Student: What surface does this minibinder cover on its target, a bacterial virulence factor domain-containing protein?

Target sequence: MSEYQIMRWREIPSMVIARKGETTIKVMLESRFQEAIDEAAMRLGAIDADAYTSGWNRDPWVEADDSPDVLASRITQELEEDLSVEKLEALLNNIGEK

Starting binder sequence: DDDDDDEILDLIFRVARILLKRVKRLLRGRKDERVKFRVMRFFVFLILMVVDDDDDEDIKRALRRMAEIVDEVMR

Folding the sequences together gives this model.
């Protein structure tokens, strides 16, 4: 069984990490996700060093059957398809309300 | 393998310190937090890409180290 986790800044995904045994694969999402993270940090005023670095977190590991490289690519594709520009804007609006 | 990660992290931190000192000089005392943020964010991105560690504490330690460097240099 392989495992994957999503690395996020607050709620916004940035990277998928997949592993099996000693093999680890990291895949960055499209640049628009980092751009959304930058925008979220600016809206929250979390752009000083401590506040920004504290926003990074990892989801729990999730088991899956694929090899790590297939798994990382598949989850990345699913996140990019599910989180359209419009949905990222909605996430940004929710973060700004808090 | 851990030695290689530590060497890459040390290089990232050294380059970050140099670049942040140059940015501080270019700002000439101006408090431009957006420029500081963009430089810091770039190095945080590099740390997240190169740290191949399953341990949350190692990643958090590297990010705290970067925050310390930014605060030290940009103070």
């Amino acid at each position: 069984m392989s495992e994957y986790q999503i690395m996020r800044w607050r709620e916004i995904p940035s990277m998928v990490i997949a592993r099996k045994g000693e093999t680890t694969i990291k895949v960055m999402l499209e640049s628009r996700f980092q751009e959304a993270i930058d925008e979220a940090a600016m809206r929250l005023g979390a752009i000083d060093a401590d506040a920004y670095t504290s926003g990074w977190n990892r989801d729990p590991w999730v088991e899956a059957d694929d090899s790590p490289d297939v798994l990382a690519s598949r989850i990345t594709q699913e996140l990019e398809e599910d989180l359209s520009v419009e949905k990222l804007e909605a996430l940004l609006n929710n973060i700004g309300e808090k | 393998d851990d030695d290689d990660d530590d060497e890459i992290l040390d290089l990232i931190f050294r380059v970050a310190r140099i670049l942040l000192k140059r940015v501080k000089r270019l700002l000439r005392g101006r408090k431009d937090e957006r420029v500081k943020f963009r430089v810091m964010r770039f190095f945080v991105f590099l740390i997240l890409m190169v740290v191949d560690d399953d341990d949350d504490e190692d990643i958090k330690r590297a990010l705290r180290r970067m925050a310390e460097i930014v605060d030290e240099v940009m103070r």

Tutor: It covers a patch of helices, strands and loops. The binder's second helix lies against target residues including M28, D38, Y52 and W56, and its third runs past target A49, T53 and R58. All structures and outcomes here come from a prediction model, so real binding may differ.

Student: The starting binder is our template, and each round mutates the best design so far. What happens to binding with K60->Q?

Tutor: It is predicted to stay roughly unchanged. Neither lysine nor glutamine at this third-helix position keeps steady contact with the target, so the charge probably matters little. The template stays.

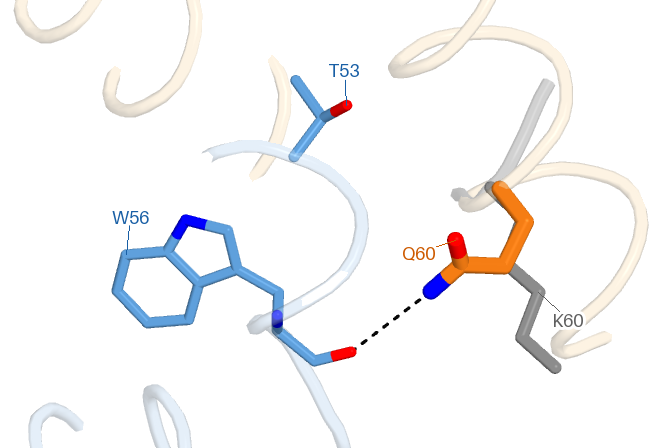
K60->Q near target T53 and W56, with the old side chain gray, the new one orange and target residues blue. Only one of the repeated predictions is pictured each time, with dashes for its possible hydrogen bonds; a bond that most other predictions lack is treated as absent in the text.

Student: Does D71->E weaken or strengthen binding?

Tutor: Neither; predicted binding is steady. Binder D71, on the third helix, sits near the like charge of target D50. The longer glutamate rests against target A49 instead, but brings no clear benefit and is not kept.

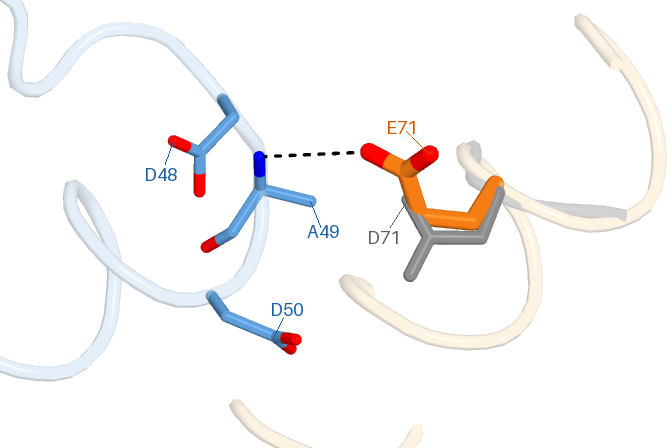
D71->E beside target D48, A49 and D50.

Student: True or false: R41->Y strengthens binding.

Tutor: False; modelled binding is essentially unchanged. Binder R41, on the second helix, forms a salt bridge with target D38 and touches Q34 and Y52. Tyrosine gives up that bridge, hydrogen-bonds to target S14 and meets M28, Q34 and W56. Neighboring contacts rearrange too, and gains may offset losses. We keep arginine.

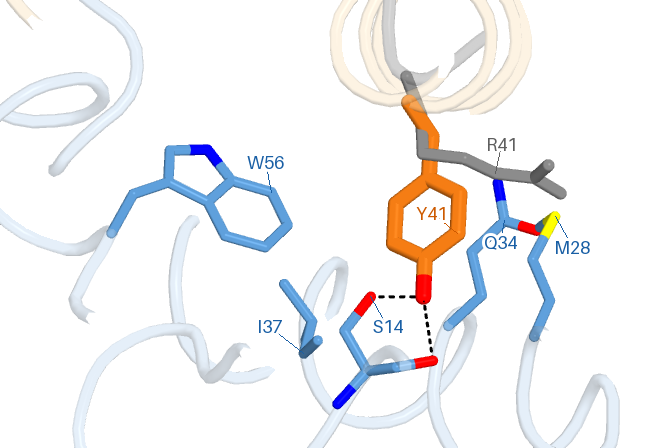
R41->Y with target S14, M28, Q34, I37 and W56, the old binder laid onto the new pose.

Student: Compared with the template, does F45->Q improve binding?

Tutor: Yes, predicted binding improves. Binder F45, on the second helix, lies against target M28. Glutamine preserves that contact and adds a hydrogen bond to target Q34, which a phenyl ring cannot supply. The spot seems to suit a polar tip on a hydrocarbon stem. Q45 enters the template.

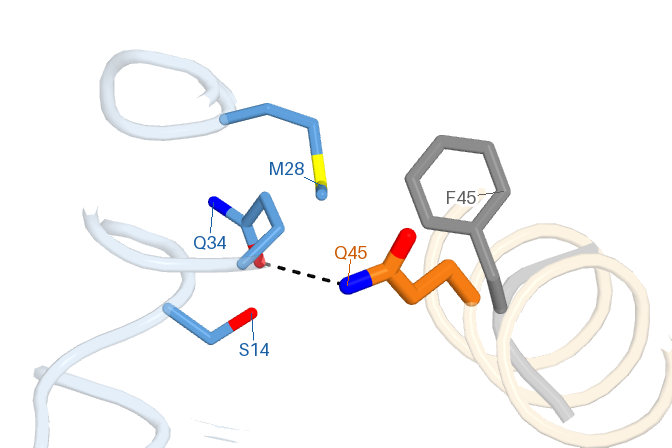
F45->Q among target S14, M28 and Q34.

Student: True or false: the D71->N variant binds less tightly than the template.

Tutor: False; it is expected to bind more tightly. In this template, binder D71 hydrogen-bonds to the backbone of target A49, whereas asparagine bonds to target D50. An amide can donate a hydrogen bond to that acidic neighbor, which may explain the gain. N71 is carried forward.

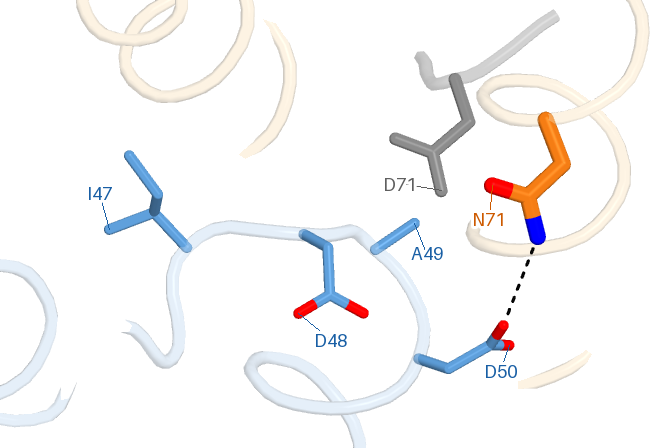
D71->N beside target I47, D48, A49 and D50.

Student: What happens if we go with R34->Q/D55->N?

Tutor: Very little, according to the prediction. Binder R34, on the second helix, leans on target M42, which glutamine only grazes. Binder D55, in a loop, brushes target R58, and asparagine has no lasting contact. These peripheral contacts appear to count for little, and neither mutation is kept.

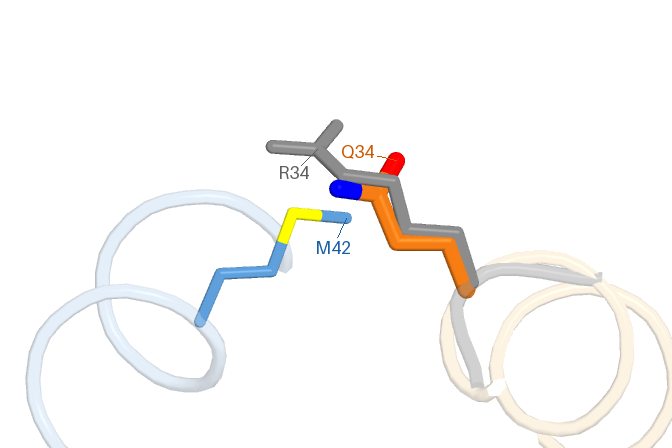
R34->Q beside target M42.

Student: Does R41->I/N71->L weaken or strengthen binding?

Tutor: It weakens predicted binding greatly. Isoleucine still touches target D38 but loses the salt bridge and the contacts with Q34 and Y52. Leucine exchanges the hydrogen bond to target D50 for contact with D48 and A49. Putting purely hydrophobic groups against acidic residues may be costly, though we cannot divide the blame. Both are dropped.

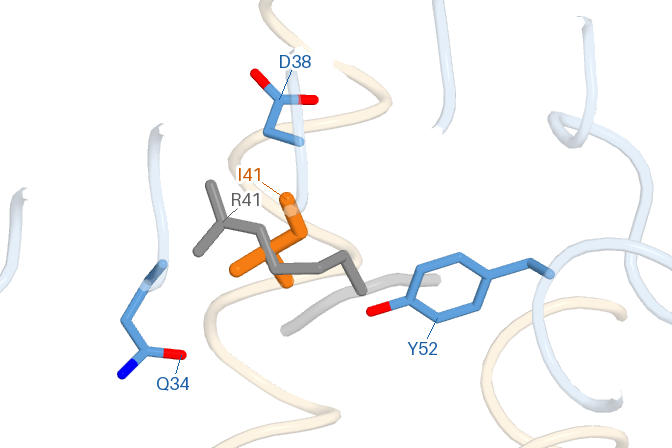
R41->I with target Q34, D38 and Y52.

Student: True or false: R41->K strengthens binding.

Tutor: False; the computed result is about the same. Lysine loses contact with target Q34 but retains Y52 and the D38 salt bridge. Another long, positive side chain apparently does much the same job. R41 stays.

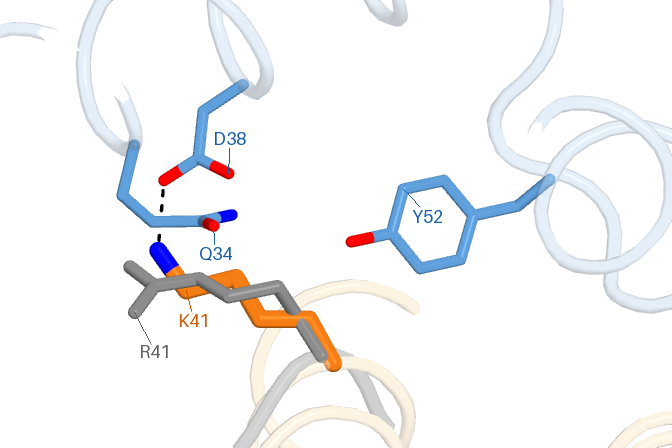
R41->K with target Q34, D38 and Y52.

Student: Does M49->I improve on the template?

Tutor: No, predicted binding is on a par. Binder M49, at the end of the second helix, touches target M15 and M28 and makes a backbone hydrogen bond with K26. Isoleucine loses M15 but keeps the rest, which seems sufficient. Methionine remains.

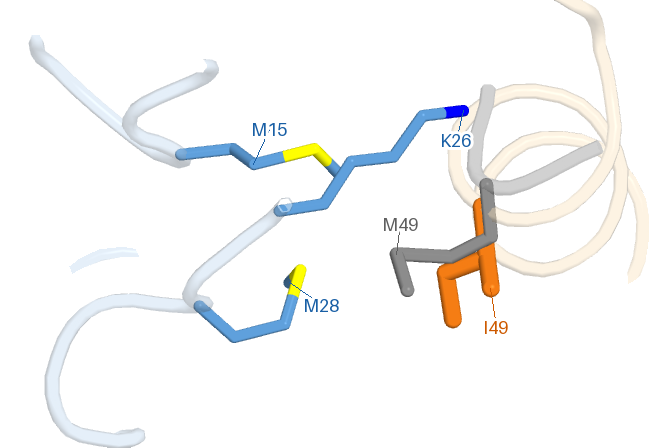
M49->I near target M15, K26 and M28.

Student: True or false: the M40->F variant binds less tightly.

Tutor: True, in the model it does. Binder M40, on the second helix, fits against target A49 and Y52, while phenylalanine meets only Y52. Binder R41 also loses target Y52, and binder V70 loses target A49. The rigid ring may disturb a fit that flexible methionine allows, so M40 stays.

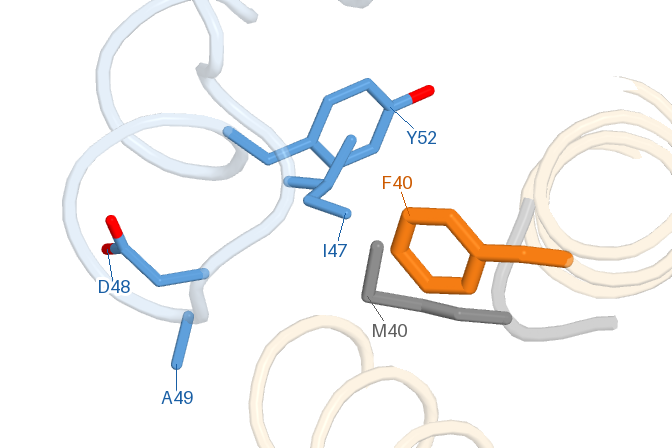
M40->F near target I47, D48, A49 and Y52.

Student: What happens to binding with F37->V/K60->Q?

Tutor: It is predicted to improve. Binder F37, on the second helix, spreads across target D38, A41, M42, I47 and Y52; valine touches just D38 and I47. Binder Q60 skims target W56. Meanwhile, binder E33 reaches target M42 and I47, and binder R34 forms a salt bridge with target E39. A smaller residue may let the helix settle differently. K60->Q made little difference earlier, which points toward valine, but that was another template. Both mutations are kept.

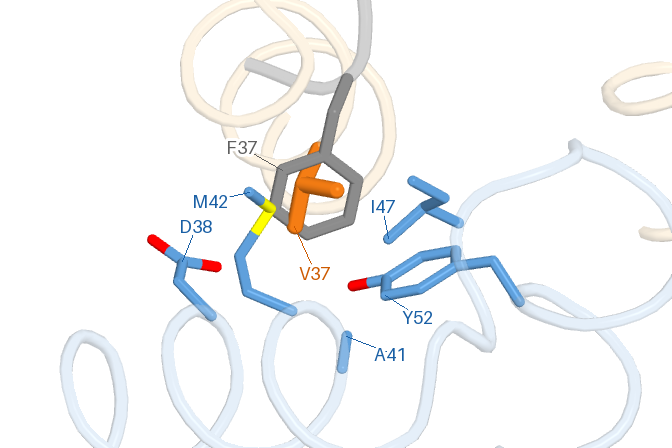
F37->V among target D38, A41, M42, I47 and Y52.

Student: Does V37->T/R41->S weaken or strengthen binding?

Tutor: The prediction is that it weakens. Threonine keeps target D38 but loses the hydrophobic contact with I47. Serine replaces arginine's salt bridge to target D38 with a hydrogen bond and no longer reaches Q34 or I37. Added polarity at 37, shortening at 41, or both could be responsible. The template stays.

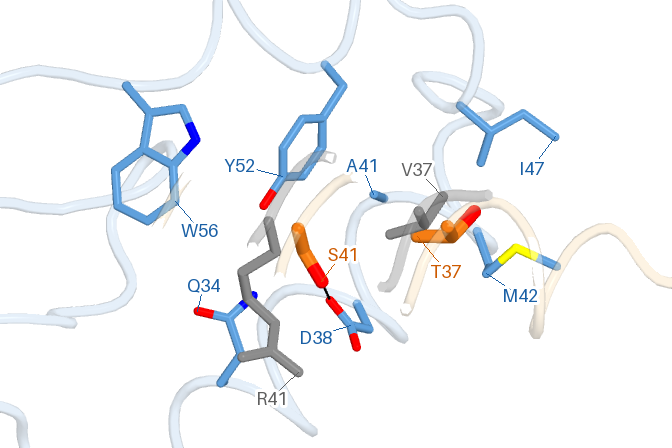
V37->T/R41->S with target Q34, D38, A41, M42, I47, Y52 and W56.

Student: True or false: V37->F/Q45->F strengthens binding.

Tutor: False; modelled binding gets weaker. Binder F37 regains its broad footprint, but binder E33 loses target M42 and I47, and the salt bridge to target E39 disappears. Binder Q45, by now hydrogen-bonded to target S14 and Q34 and touching M28 and W56, gives way to a ring that meets only M28. This agrees with the earlier gains without separating the two effects. We keep V37 and Q45.

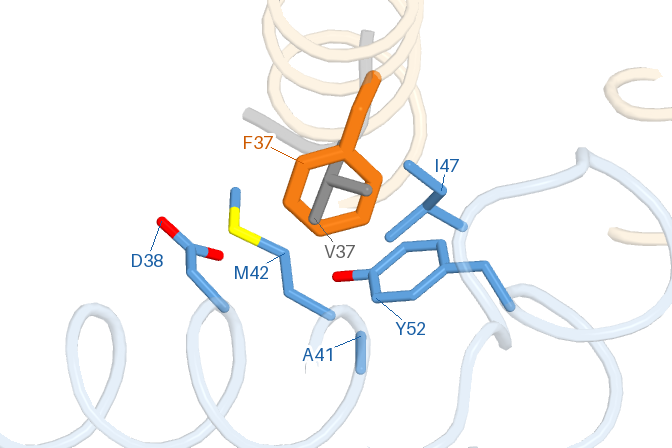
V37->F among target D38, A41, M42, I47 and Y52.

Student: Is binding better with L48->A than with the template?

Tutor: No, it is expected to be comparable. Binder L48, late in the second helix, touches target M7 and W56. Alanine touches M7 and M15 and preserves the backbone hydrogen bond with target K26, while binder R41 picks up target W56. That may compensate for the lost bulk. Leucine stays.

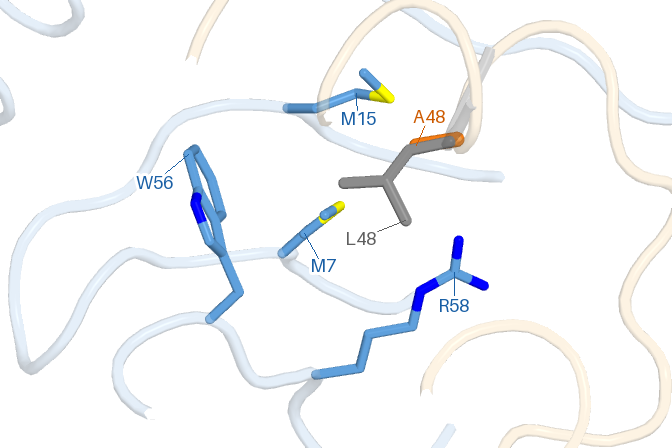
L48->A near target M7, M15, W56 and R58.

Student: True or false: the N71->E variant binds less tightly.

Tutor: False; the model has it binding more tightly. Glutamate gives up asparagine's hydrogen bond to target D50, lies along D48 and A49, and hydrogen-bonds to the A49 backbone. Binder K36 and M40 also gain contact with target I47. E71 joins the template.

Glutamate offered no advantage over aspartate in the starting design, so its value seems to depend on the surrounding fit. Removing negative charge is evidently no general rule at this position.

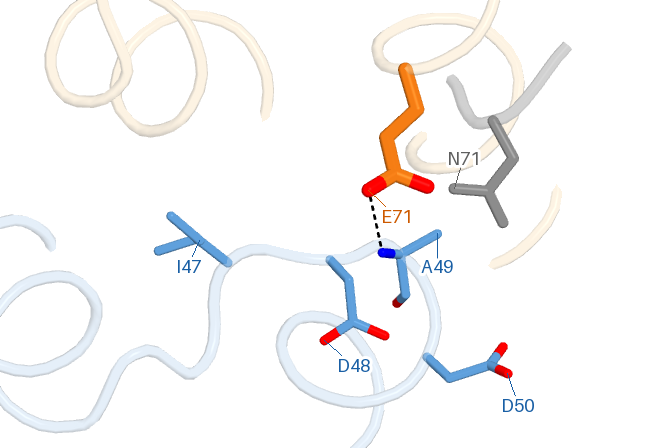
N71->E beside target I47, D48, A49 and D50.

Student: What happens if we go with V37->Y?

Tutor: Predicted binding gets weaker. Tyrosine keeps valine's contacts with target D38, M42 and I47, adds A41 and Y52, and hydrogen-bonds to D38. However, binder E33 loses target M42, binder R34 loses its salt bridge to target E39, and binder K36 loses its bond to the target I47 backbone. As with phenylalanine, the ring seems to gain contacts at its neighbors' expense. Valine stays.

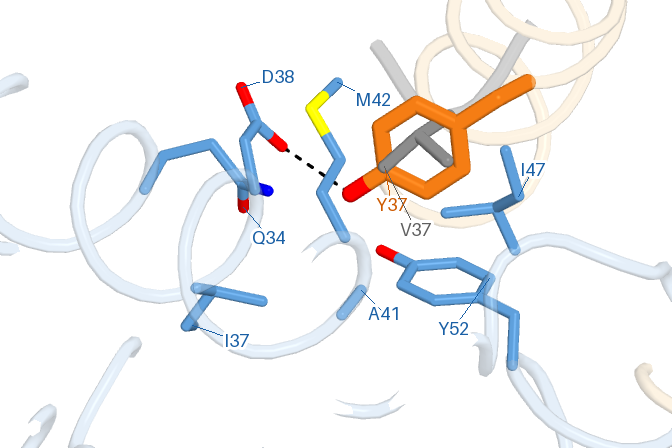
V37->Y among target Q34, I37, D38, A41, M42, I47 and Y52.

Student: Does A67->D weaken or strengthen binding?

Tutor: It is predicted to weaken it sharply. Binder A67, on the third helix, sits against target A49. Aspartate keeps that contact and hydrogen-bonds to target T53, but brings negative charge close to D50. Repulsion and the cost of burying a charge probably outweigh the new bond. Alanine stays.

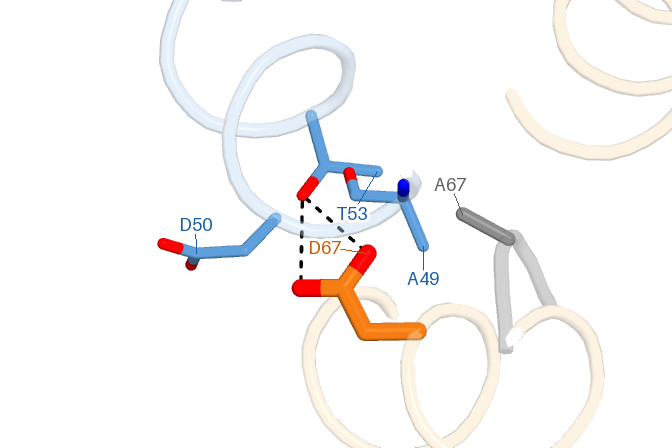
A67->D beside target A49, D50 and T53.

Student: Which design is best overall, and what does this target want from a binder?

Tutor: The best carries F37->V/F45->Q/K60->Q/D71->E. It is predicted to bind far better than the start, with a confidently modelled interface.

Final binder sequence: DDDDDDEILDLIFRVARILLKRVKRLLRGRKDERVKVRVMRFFVQLILMVVDDDDDEDIQRALRRMAEIVEEVMR

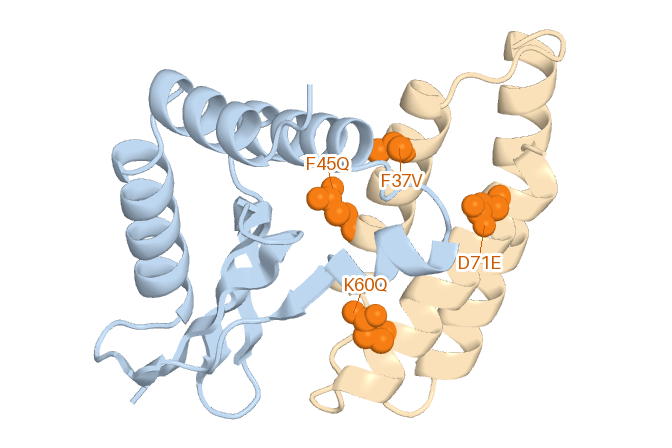
The final complex, with the target pale blue, the binder pale orange and side chains that differ from the start as orange spheres.

Tutor: On the binder's second helix, the predictions favor a small hydrophobic residue at 37 against target M42 and I47, flexible methionine at 40 by target Y52, and glutamine at 45 bonding to target S14 and Q34. At 41, arginine or lysine pairs with target D38, though tyrosine does about as well through other contacts. Positions 48 and 49 tolerate the smaller or branched hydrophobic residues tried, with their backbone bonds to target K26 intact.

On the third helix, the predictions favor alanine at 67 against target A49, and a hydrogen-bonding side chain at 71, with glutamate best in the later template. They disfavor aromatic rings at 37, 40 and 45, and especially aspartate at 67 beside target D50. Short or purely hydrophobic replacements at 41 also look risky, although those appear only alongside other mutations.